The target is the Universal stress protein; the sequence used here may be one domain of it: MYQKIVVPIDNSDTAAAAFDHALALAQLAKSELILLHVSDISRATIASSVMPGLDLPSYDEQRDRVEGEIQAMLDRLSLQAQNQGIACSNRLIEQRGGNAADALLKAAALVHADLIVMGTHGYSGFMHLIFGSMAESLLHRTTIPVLLVRLNEDDDE
The starting binder, a minibinder of 88 residues, reads: MIKFKVKNKDGDIYEVSSDSKDKDGNPLIVSPSLSDDEKKVDIIVYDSGSKKELPRYTFPDLPDDLVLAIFFRDGDGDPVTVEIKKKS

The two are predicted to dock like this:
Amino acid sequence: MYQKIVVPIDNSDTAAAAFDHALALAQLAKSELILLHVSDISRATIASSVMPGLDLPSYDEQRDRVEGEIQAMLDRLSLQAQNQGIACSNRLIEQRGGNAADALLKAAALVHADLIVMGTHGYSGFMHLIFGSMAESLLHRTTIPVLLVRLNEDDDE
Amino acid sequence: MIKFKVKNKDGDIYEVSSDSKDKDGNPLIVSPSLSDDEKKVDIIVYDSGSKKELPRYTFPDLPDDLVLAIFFRDGDGDPVTVEIKKKS
Repeated sequence: MYQKIVVPIDNSDTAAAAFDHALALAQLAKSELILLHVSDISRATIASSVMPGLDLPSYDEQRDRVEGEIQAMLDRLSLQAQNQGIACSNRLIEQRGGNAADALLKAAALVHADLIVMGTHGYSGFMHLIFGSMAESLLHRTTIPVLLVRLNEDDDE
Repeated sequence: MIKFKVKNKDGDIYEVSSDSKDKDGNPLIVSPSLSDDEKKVDIIVYDSGSKKELPRYTFPDLPDDLVLAIFFRDGDGDPVTVEIKKKS
């Protein structure tokens, strides 16, 4: 059974489902959870989310607000796991460019994780058709088993 | 592709599937079974050429709207994916 489970977290429904499943798995296996989020502090995506001409806060202030919201979410989920008797820690990882999947894998290796549980938005049901830059990049690089969690979207086969 | 249905003690039906292949292009042997309490589904994967057992994964009870896929690499470094979902 897995002893240390890394869970990448964002504000998506699939990340919430991944956390819920990882928590159930940890209760079964008596695992520790480590919640991670990679924030790219140099990405133009943060800048492009601020409307031109209405840019009252600086880019640093907008970044701090977003990261504060993410950290609050990480803290809330960690407390939820701890209240159910599961050892759980979290880390928000800041990077200046680079590959977010590499940052996640390095962090998972440092804590000696033996499973990654993460959400995905893939629609095909098979890994070669999964769409999502984080999941695809991570699967190409990982040596740790990855449990992908997605919501079933009424696919009649 | 390989598809199996496994029914647990509570009457829940799980569909287990994979279209992963070994280095020779042969389908991997996927053997879904029930855990000792007959409620959880164990996934055992065998390399079809060597018959070697690959790592086992146990799935706890799943919500109806959740689909899980376990990804890992076999002894030859080839990717393996096994998908499981609950059918009501």
No measured affinity supports anything said below about binding; structures and outcomes alike are computed, and they remain predictions.

The first candidate carries the change K5R. As a result of K5R, predicted affinity holds. Lys5 sits on the binder's first strand and has no lasting contact with the target, and Arg5 has none either. The swap also keeps the positive charge, so a flat result is unsurprising. Elsewhere in the model, the binder's Pro60 comes to rest against the target's Leu28, but this extra contact brings no visible gain. The starting design remains the incumbent.

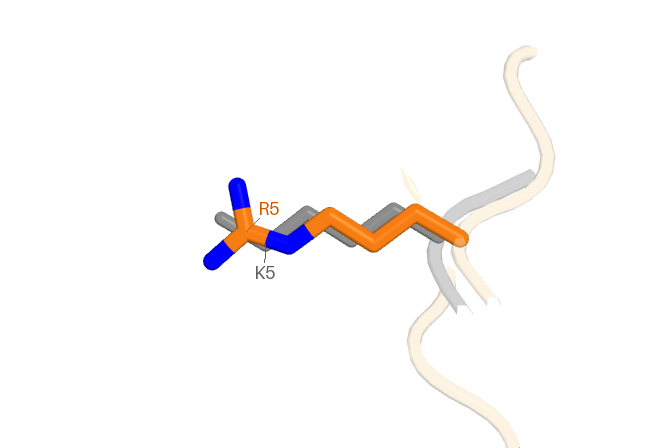
Close-up of K5R, with the old side chain in gray and the new one in orange; the target's residues are blue in these views, but none lies close enough to be drawn here. Throughout, dashed lines are the polar contacts of just the one model drawn; the text goes by what most predictions agree on, which may be fewer bonds.

The next candidate makes the change L62F in the starting design. The binding outlook for L62F is likely positive, with a plain predicted improvement. Residue 62 lies in a binder loop near the target's His21. Leu62 makes only a light contact there, and so does Phe62, though the new side chain is larger and aromatic. The binder's Pro60 again reaches the target's Leu28, as it did with K5R, where nothing improved, so that contact alone cannot account for the gain. An aromatic ring may simply suit the neighborhood of a histidine better, but the contacts do not settle the matter. L62F is carried forward, and the design that holds it is the new incumbent.

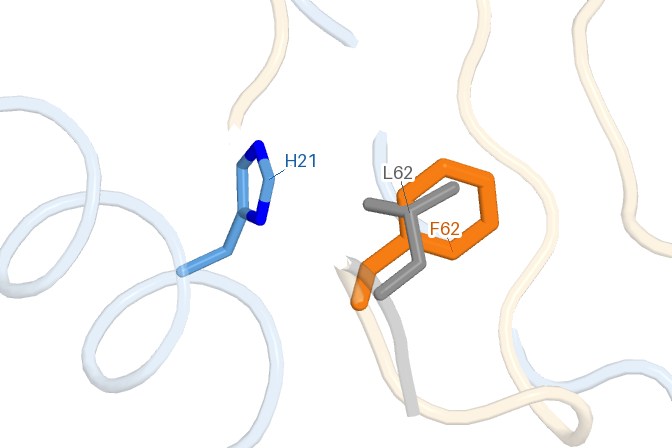
Close-up of L62F, with the target's His21 drawn.

The third candidate adds D65I to the incumbent. Predicted affinity after D65I stands far below that of the incumbent. Asp65 is in the loop just before the binder's sixth strand, and its backbone hydrogen-bonds with the backbone of the target's Asn152. With Ile65, the model no longer settles on a trustworthy placement against the target, so no contact can be read for the new residue. The likeliest reason is polarity: a charged side chain gives way to a greasy one beside the polar Asn152 and Arg150 of the target. The change is dropped.

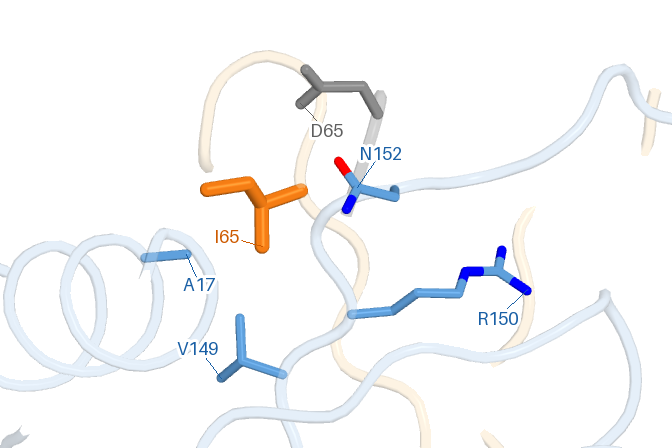
Close-up of D65I, with the target's Ala17, Val149, Arg150 and Asn152 drawn.

The fourth candidate tries S20A. If the binder is given S20A, it will likely bind the target no differently. Ser20 belongs to a binder loop and holds no steady contact with the target; Ala20, which lacks the hydroxyl, holds none either. One contact disappears at a distance, a hydrogen bond from the side chain of the binder's Arg73 to the backbone of the target's Thr142, yet the prediction does not move. That bond therefore seems dispensable by itself. The incumbent, with Phe62 and Ser20, stays in place.

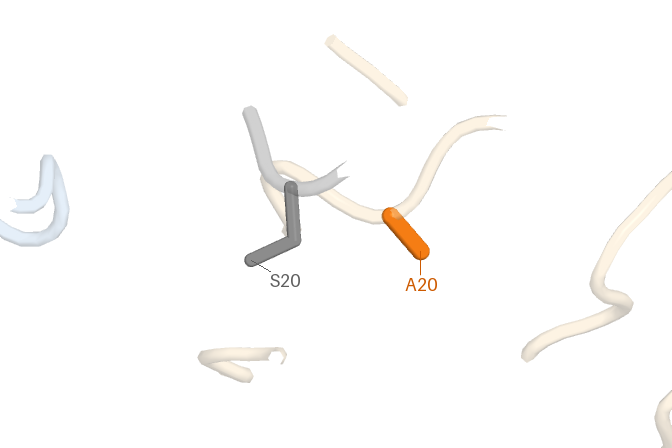
Close-up of S20A, with no target residue close enough to be drawn.

The fifth candidate carries K40P. My guess, following the model, is that K40P weakens binding by a large margin. Lys40 is on the binder's fourth strand, where its side chain lies along the target's Leu28. Once proline takes its place, the predicted complex loses any dependable arrangement, and the contact with Leu28 cannot be traced. Proline has no backbone NH to give to a hydrogen bond and often disrupts strands, so the damage may come from the binder's fold as much as from the lost side chain. Lys40 is kept.

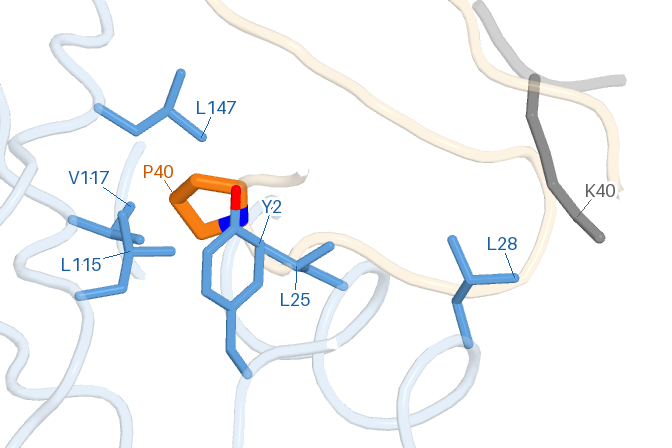
Close-up of K40P, the variant laid onto the earlier design's pose, with the target's Tyr2, Leu25, Leu28, Leu115, Val117 and Leu147 drawn.

The sixth candidate makes the change F59Y. As a result of F59Y, predicted affinity decreases, and the drop is large. Phe59, on the binder's fifth strand, makes a slight contact with the target's Leu147, and Tyr59 makes much the same one. The neighboring Pro60 of the binder, however, loses its hold on the target's Leu28. Tyrosine differs from phenylalanine by a single hydroxyl, and a polar group is probably unwelcome beside a greasy leucine. The contacts hardly explain so large a fall, so this reading is tentative. Phe59 stays.

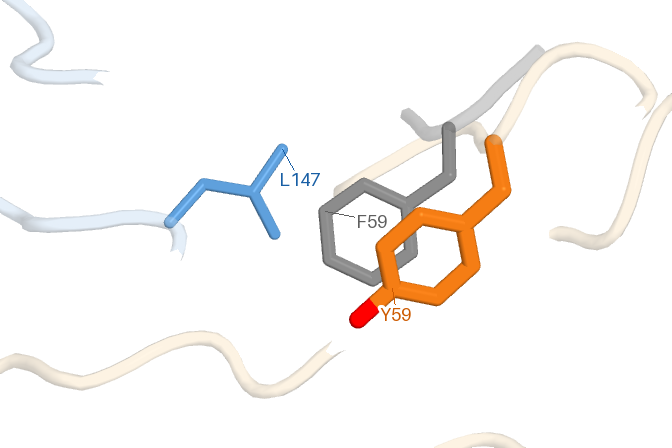
Close-up of F59Y, with the target's Leu147 drawn.

The seventh candidate turns to Y57F, two positions earlier on the same strand. The binding outlook for Y57F is likely positive, again by a plain step. In the incumbent, Tyr57 touches two target residues, Tyr2 and Pro145; Phe57 keeps Pro145 and lets go of Tyr2. The candidate thus does better in prediction with fewer contacts, a reminder that counting them is a poor guide. A plausible reason is that the ring alone suits Pro145, and the hydroxyl is better left out of a largely greasy patch. Y57F is carried forward, and the incumbent now holds both Phe57 and Phe62.

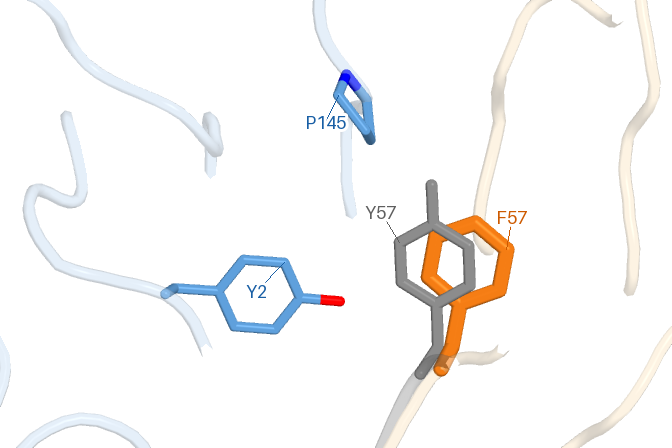
Close-up of Y57F, with the target's Tyr2 and Pro145 drawn.

The eighth candidate carries V67E. Predicted affinity after V67E stands below that of the incumbent. Val67 is on the binder's sixth strand, where its backbone hydrogen-bonds with the backbone of the target's Arg150 and its side chain lies against Arg150 and Asn152. Glu67 keeps the backbone bond and the contact with Asn152, and forms a salt bridge with Arg150. At the same time, the binder's Glu83 loses its own salt bridge with that arginine. The new charge pair appears to replace an old one, not add to it, which may be why nothing is gained. Val67 is retained.

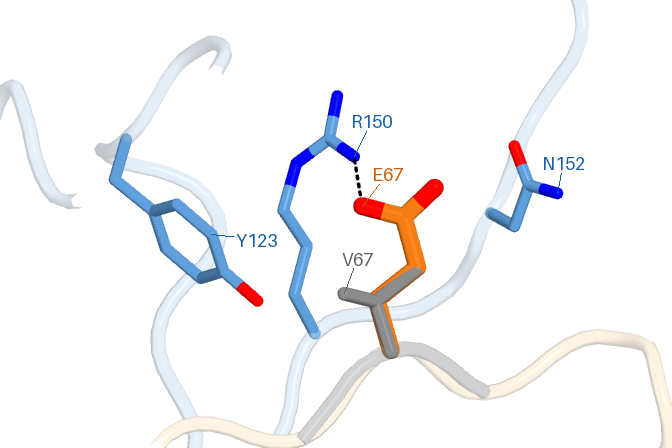
Close-up of V67E, with the target's Tyr123, Arg150 and Asn152 drawn.

The ninth candidate makes the change D19N. If the binder is given D19N, it will likely bind the target worse. Asp19, in a binder loop, rests against the target's Phe126, whereas Asn19 only grazes it. The two side chains are close in size, but asparagine lacks the negative charge, so the charge may matter here. Two contacts appear elsewhere, from the binder's Phe57 to the target's Tyr2 and from the binder's Thr81 to Phe126, and they do not rescue the prediction. The incumbent keeps Asp19.

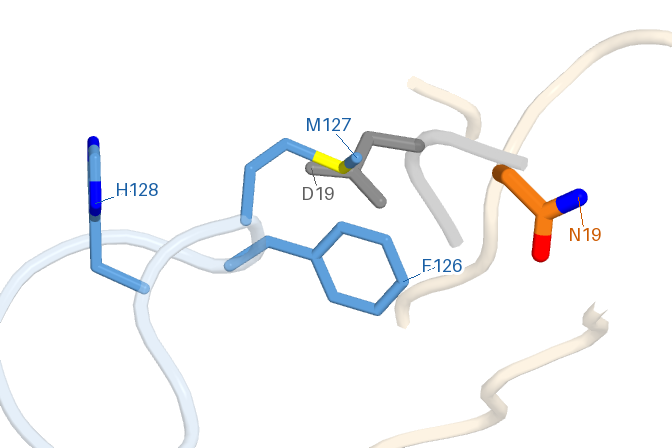
Close-up of D19N, with the target's Phe126, Met127 and His128 drawn.

The tenth candidate tests K21E in the same loop. My guess, again from the model, is that K21E weakens binding. Neither Lys21 nor Glu21 keeps a steady contact with the target. Two contacts are even gained at a distance, from the binder's Phe57 to the target's Tyr2 and from the binder's Leu66 to the target's Ala17. The change does reverse a charge, which can be felt beyond direct contact, but the contacts listed do not explain the result. Lys21 remains.

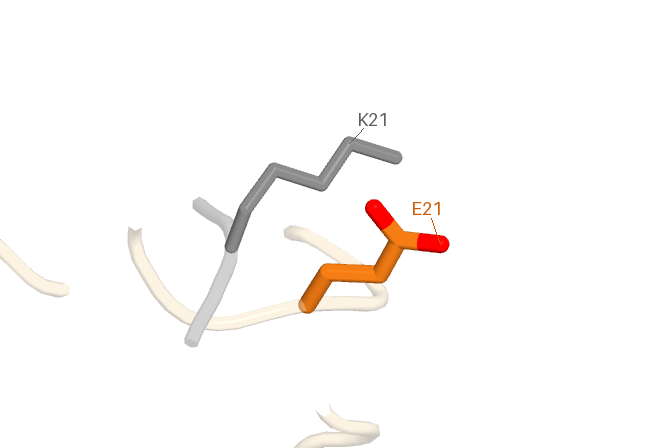
Close-up of K21E, with no target residue close enough to be drawn.

The eleventh candidate carries L68V. As a result of L68V, predicted affinity decreases sharply. Leu68, on the binder's sixth strand, lies against the target's His21 and Val149. Val68 keeps His21 but exchanges Val149 for Leu147. The binder's Phe62 and Leu66 pick up contacts with His21 and Ala17, while the bond from Arg73 to the backbone of Thr142 goes. Since that last loss was harmless with S20A, the shorter side chain at position 68 is the likelier cause: valine is greasy too, but it fills less space. Leu68 stays.

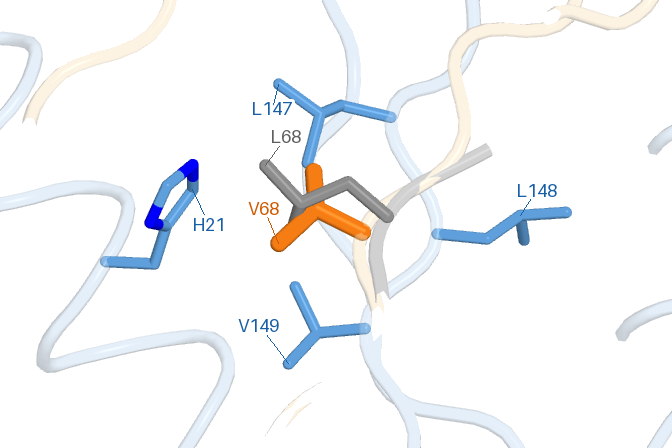
Close-up of L68V, with the target's His21, Leu147, Leu148 and Val149 drawn.

The twelfth candidate makes the change K85L. The binding outlook for K85L is likely negative, and strongly so. Lys85, on the binder's seventh strand, forms a salt bridge with the target's Asp155. Leu85 cannot, and it finds no steady partner of its own. The binder's Glu83 gains a contact with the target's Phe126, which does not make up for the loss in prediction. The simplest inference is that a positive charge is wanted opposite this aspartate. The incumbent holds on to Lys85.

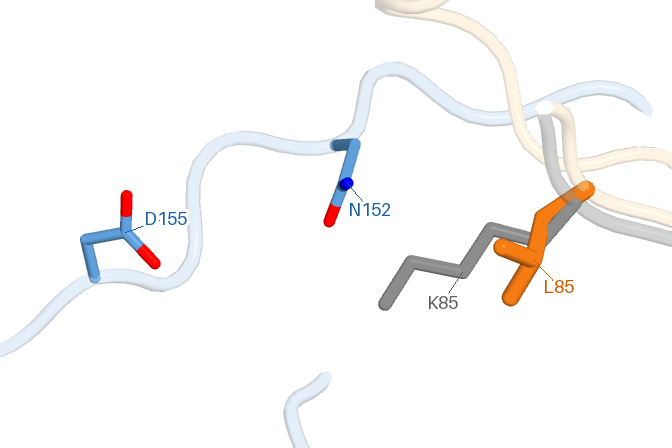
Close-up of K85L, with the target's Asn152 and Asp155 drawn.

The thirteenth candidate tries L66V. Predicted affinity after L66V stands below that of the incumbent. Leu66 opens the binder's sixth strand and sits firmly against the target's Val149. Val66 spreads itself thinly, with faint contacts to Val149, Arg150 and Leu151. The bond from Arg73 to the backbone of Thr142 is lost as well. As at position 68, a shorter side chain probably covers the greasy surface less fully. Leu66 is kept.

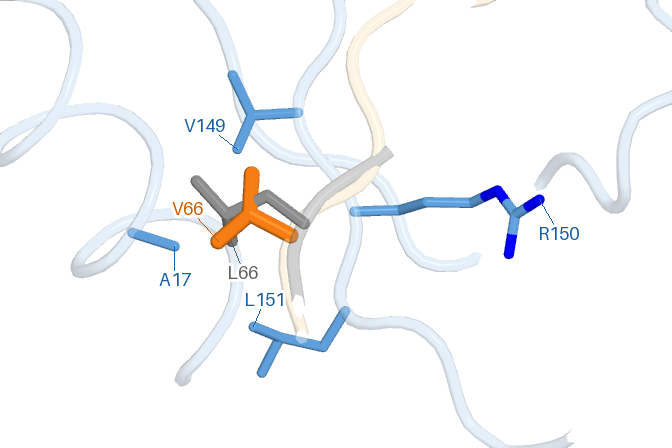
Close-up of L66V, with the target's Ala17, Val149, Arg150 and Leu151 drawn.

The fourteenth candidate carries I70T. If the binder is given I70T, it will likely bind the target much worse. Ile70, midway along the sixth strand, presses against the target's Leu147. With Thr70, the model finds no reliable placement for the binder, and the contact cannot be followed. Threonine is similar in shape but brings a hydroxyl, and a polar group probably sits poorly against leucine. Ile70 stays in the incumbent.

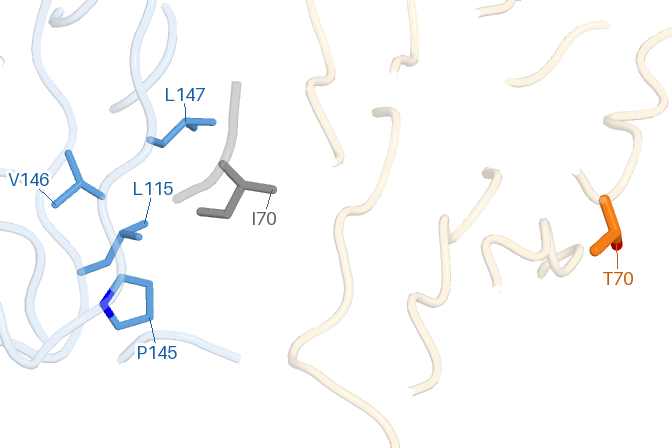
Close-up of I70T, the variant laid onto the earlier design's pose, with the target's Leu115, Pro145, Val146 and Leu147 drawn.

The fifteenth candidate makes the change F72R. My guess, as the model has it, is that F72R weakens binding heavily. Phe72, further along the sixth strand, covers the target's Pro145 with its ring. Arg72 leaves the complex without a credible pose. A long, charged side chain is likely a poor substitute for an aromatic one beside proline. The change is not adopted.

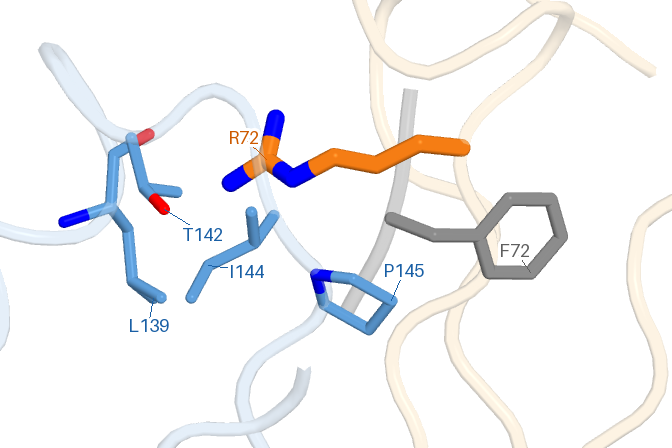
Close-up of F72R, the variant laid onto the earlier design's pose, with the target's Leu139, Thr142, Ile144 and Pro145 drawn.

The sixteenth candidate returns to position 67 with V67P. As a result of V67P, predicted affinity decreases by a wide margin. Val67's backbone bond with Arg150 disappears, and Pro67 only skims the target's Phe126 and Arg150. The whole binder shifts, and contacts from its Lys40, Thr58 and Pro60 to the target's Leu28, Met1 and His21 are lost. Proline lacks the backbone NH that a strand residue can offer, whereas Glu67 kept the backbone bond and fell less far. Val67 remains.

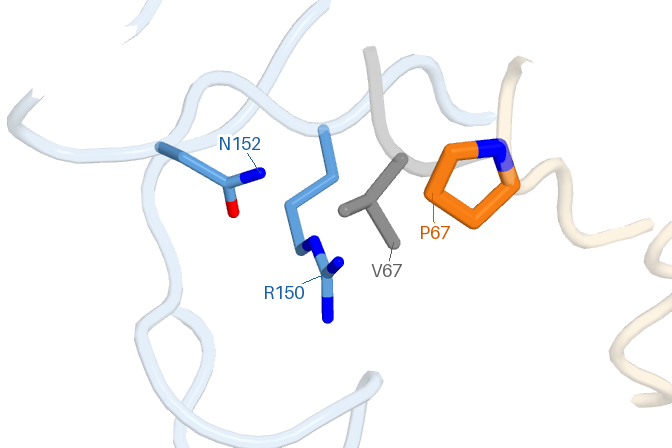
Close-up of V67P, with the target's Arg150 and Asn152 drawn.

The seventeenth candidate carries T58M. The binding outlook for T58M is likely negative, though not drastically. Thr58, on the binder's fifth strand, touches the target's Met1; Met58 keeps that contact and adds Leu28 and Ala29. Phe62, Leu66 and Glu83 of the binder also gain contacts, with His21, Ala17 and Phe126. More contact goes with a poorer prediction, and the contacts give no reason for it. Thr58 is kept.

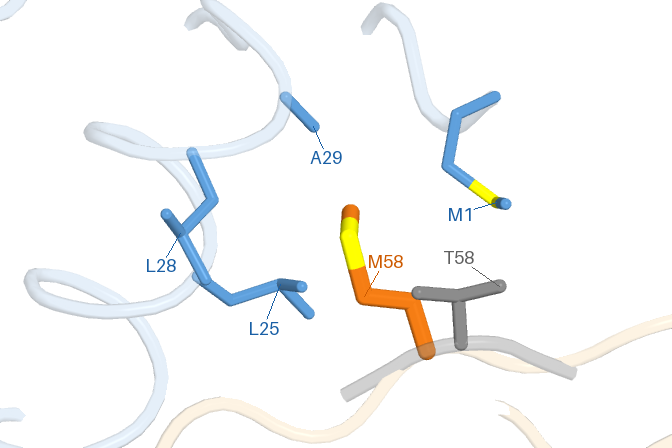
Close-up of T58M, with the target's Met1, Leu25, Leu28 and Ala29 drawn.

The best design overall is therefore the incumbent with two changes, L62F and Y57F, and it is predicted to bind far better than the starting design: MIKFKVKNKDGDIYEVSSDSKDKDGNPLIVSPSLSDDEKKVDIIVYDSGSKKELPRFTFPDFPDDLVLAIFFRDGDGDPVTVEIKKKS

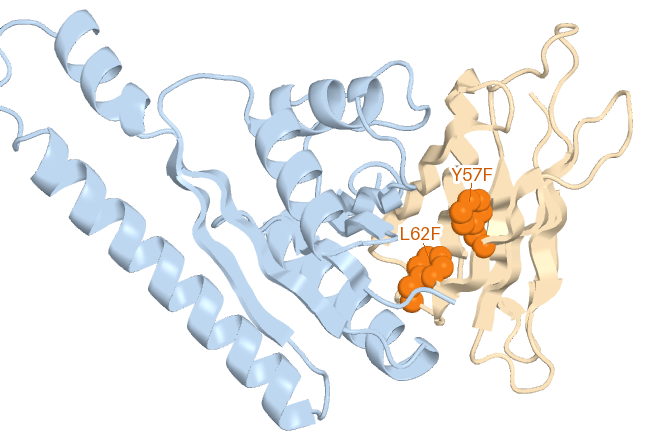
The whole final complex, with the target in pale blue, the binder in pale orange, and the side chains that differ from the start as orange spheres.

What this target wants from a binder, as far as the predictions go, is first a well-formed strand from residue 66 to 73, with Asp65 leading into it. Backbone bonds from 65, 67, 69 and 71 reach the target's Asn152, Arg150, Leu148 and Val146. Along this strand the predictions favor full-sized greasy side chains: leucine at 66 and 68, isoleucine at 70 and phenylalanine at 72. Shortening, a hydroxyl or a positive charge, each tried at one or two of these places, is predicted to cost affinity. Position 67 favors valine over glutamate, and over proline most of all; proline is also best avoided at 40.

On the neighboring strand, phenylalanine is favored over tyrosine at both 57 and 59, and threonine over methionine at 58. Phenylalanine is also preferred to leucine at 62, near His21, for reasons the contacts leave open. At the edges charge counts: lysine at 85 to meet Asp155, and aspartate at 19 beside Phe126. Lysine at 21 is favored over glutamate without a visible cause, while 5 and 20 tolerate the mild swaps tried. Ala69, Phe71, Arg73 and Glu83 also touch the target, but no change tests them, so their importance is only presumed.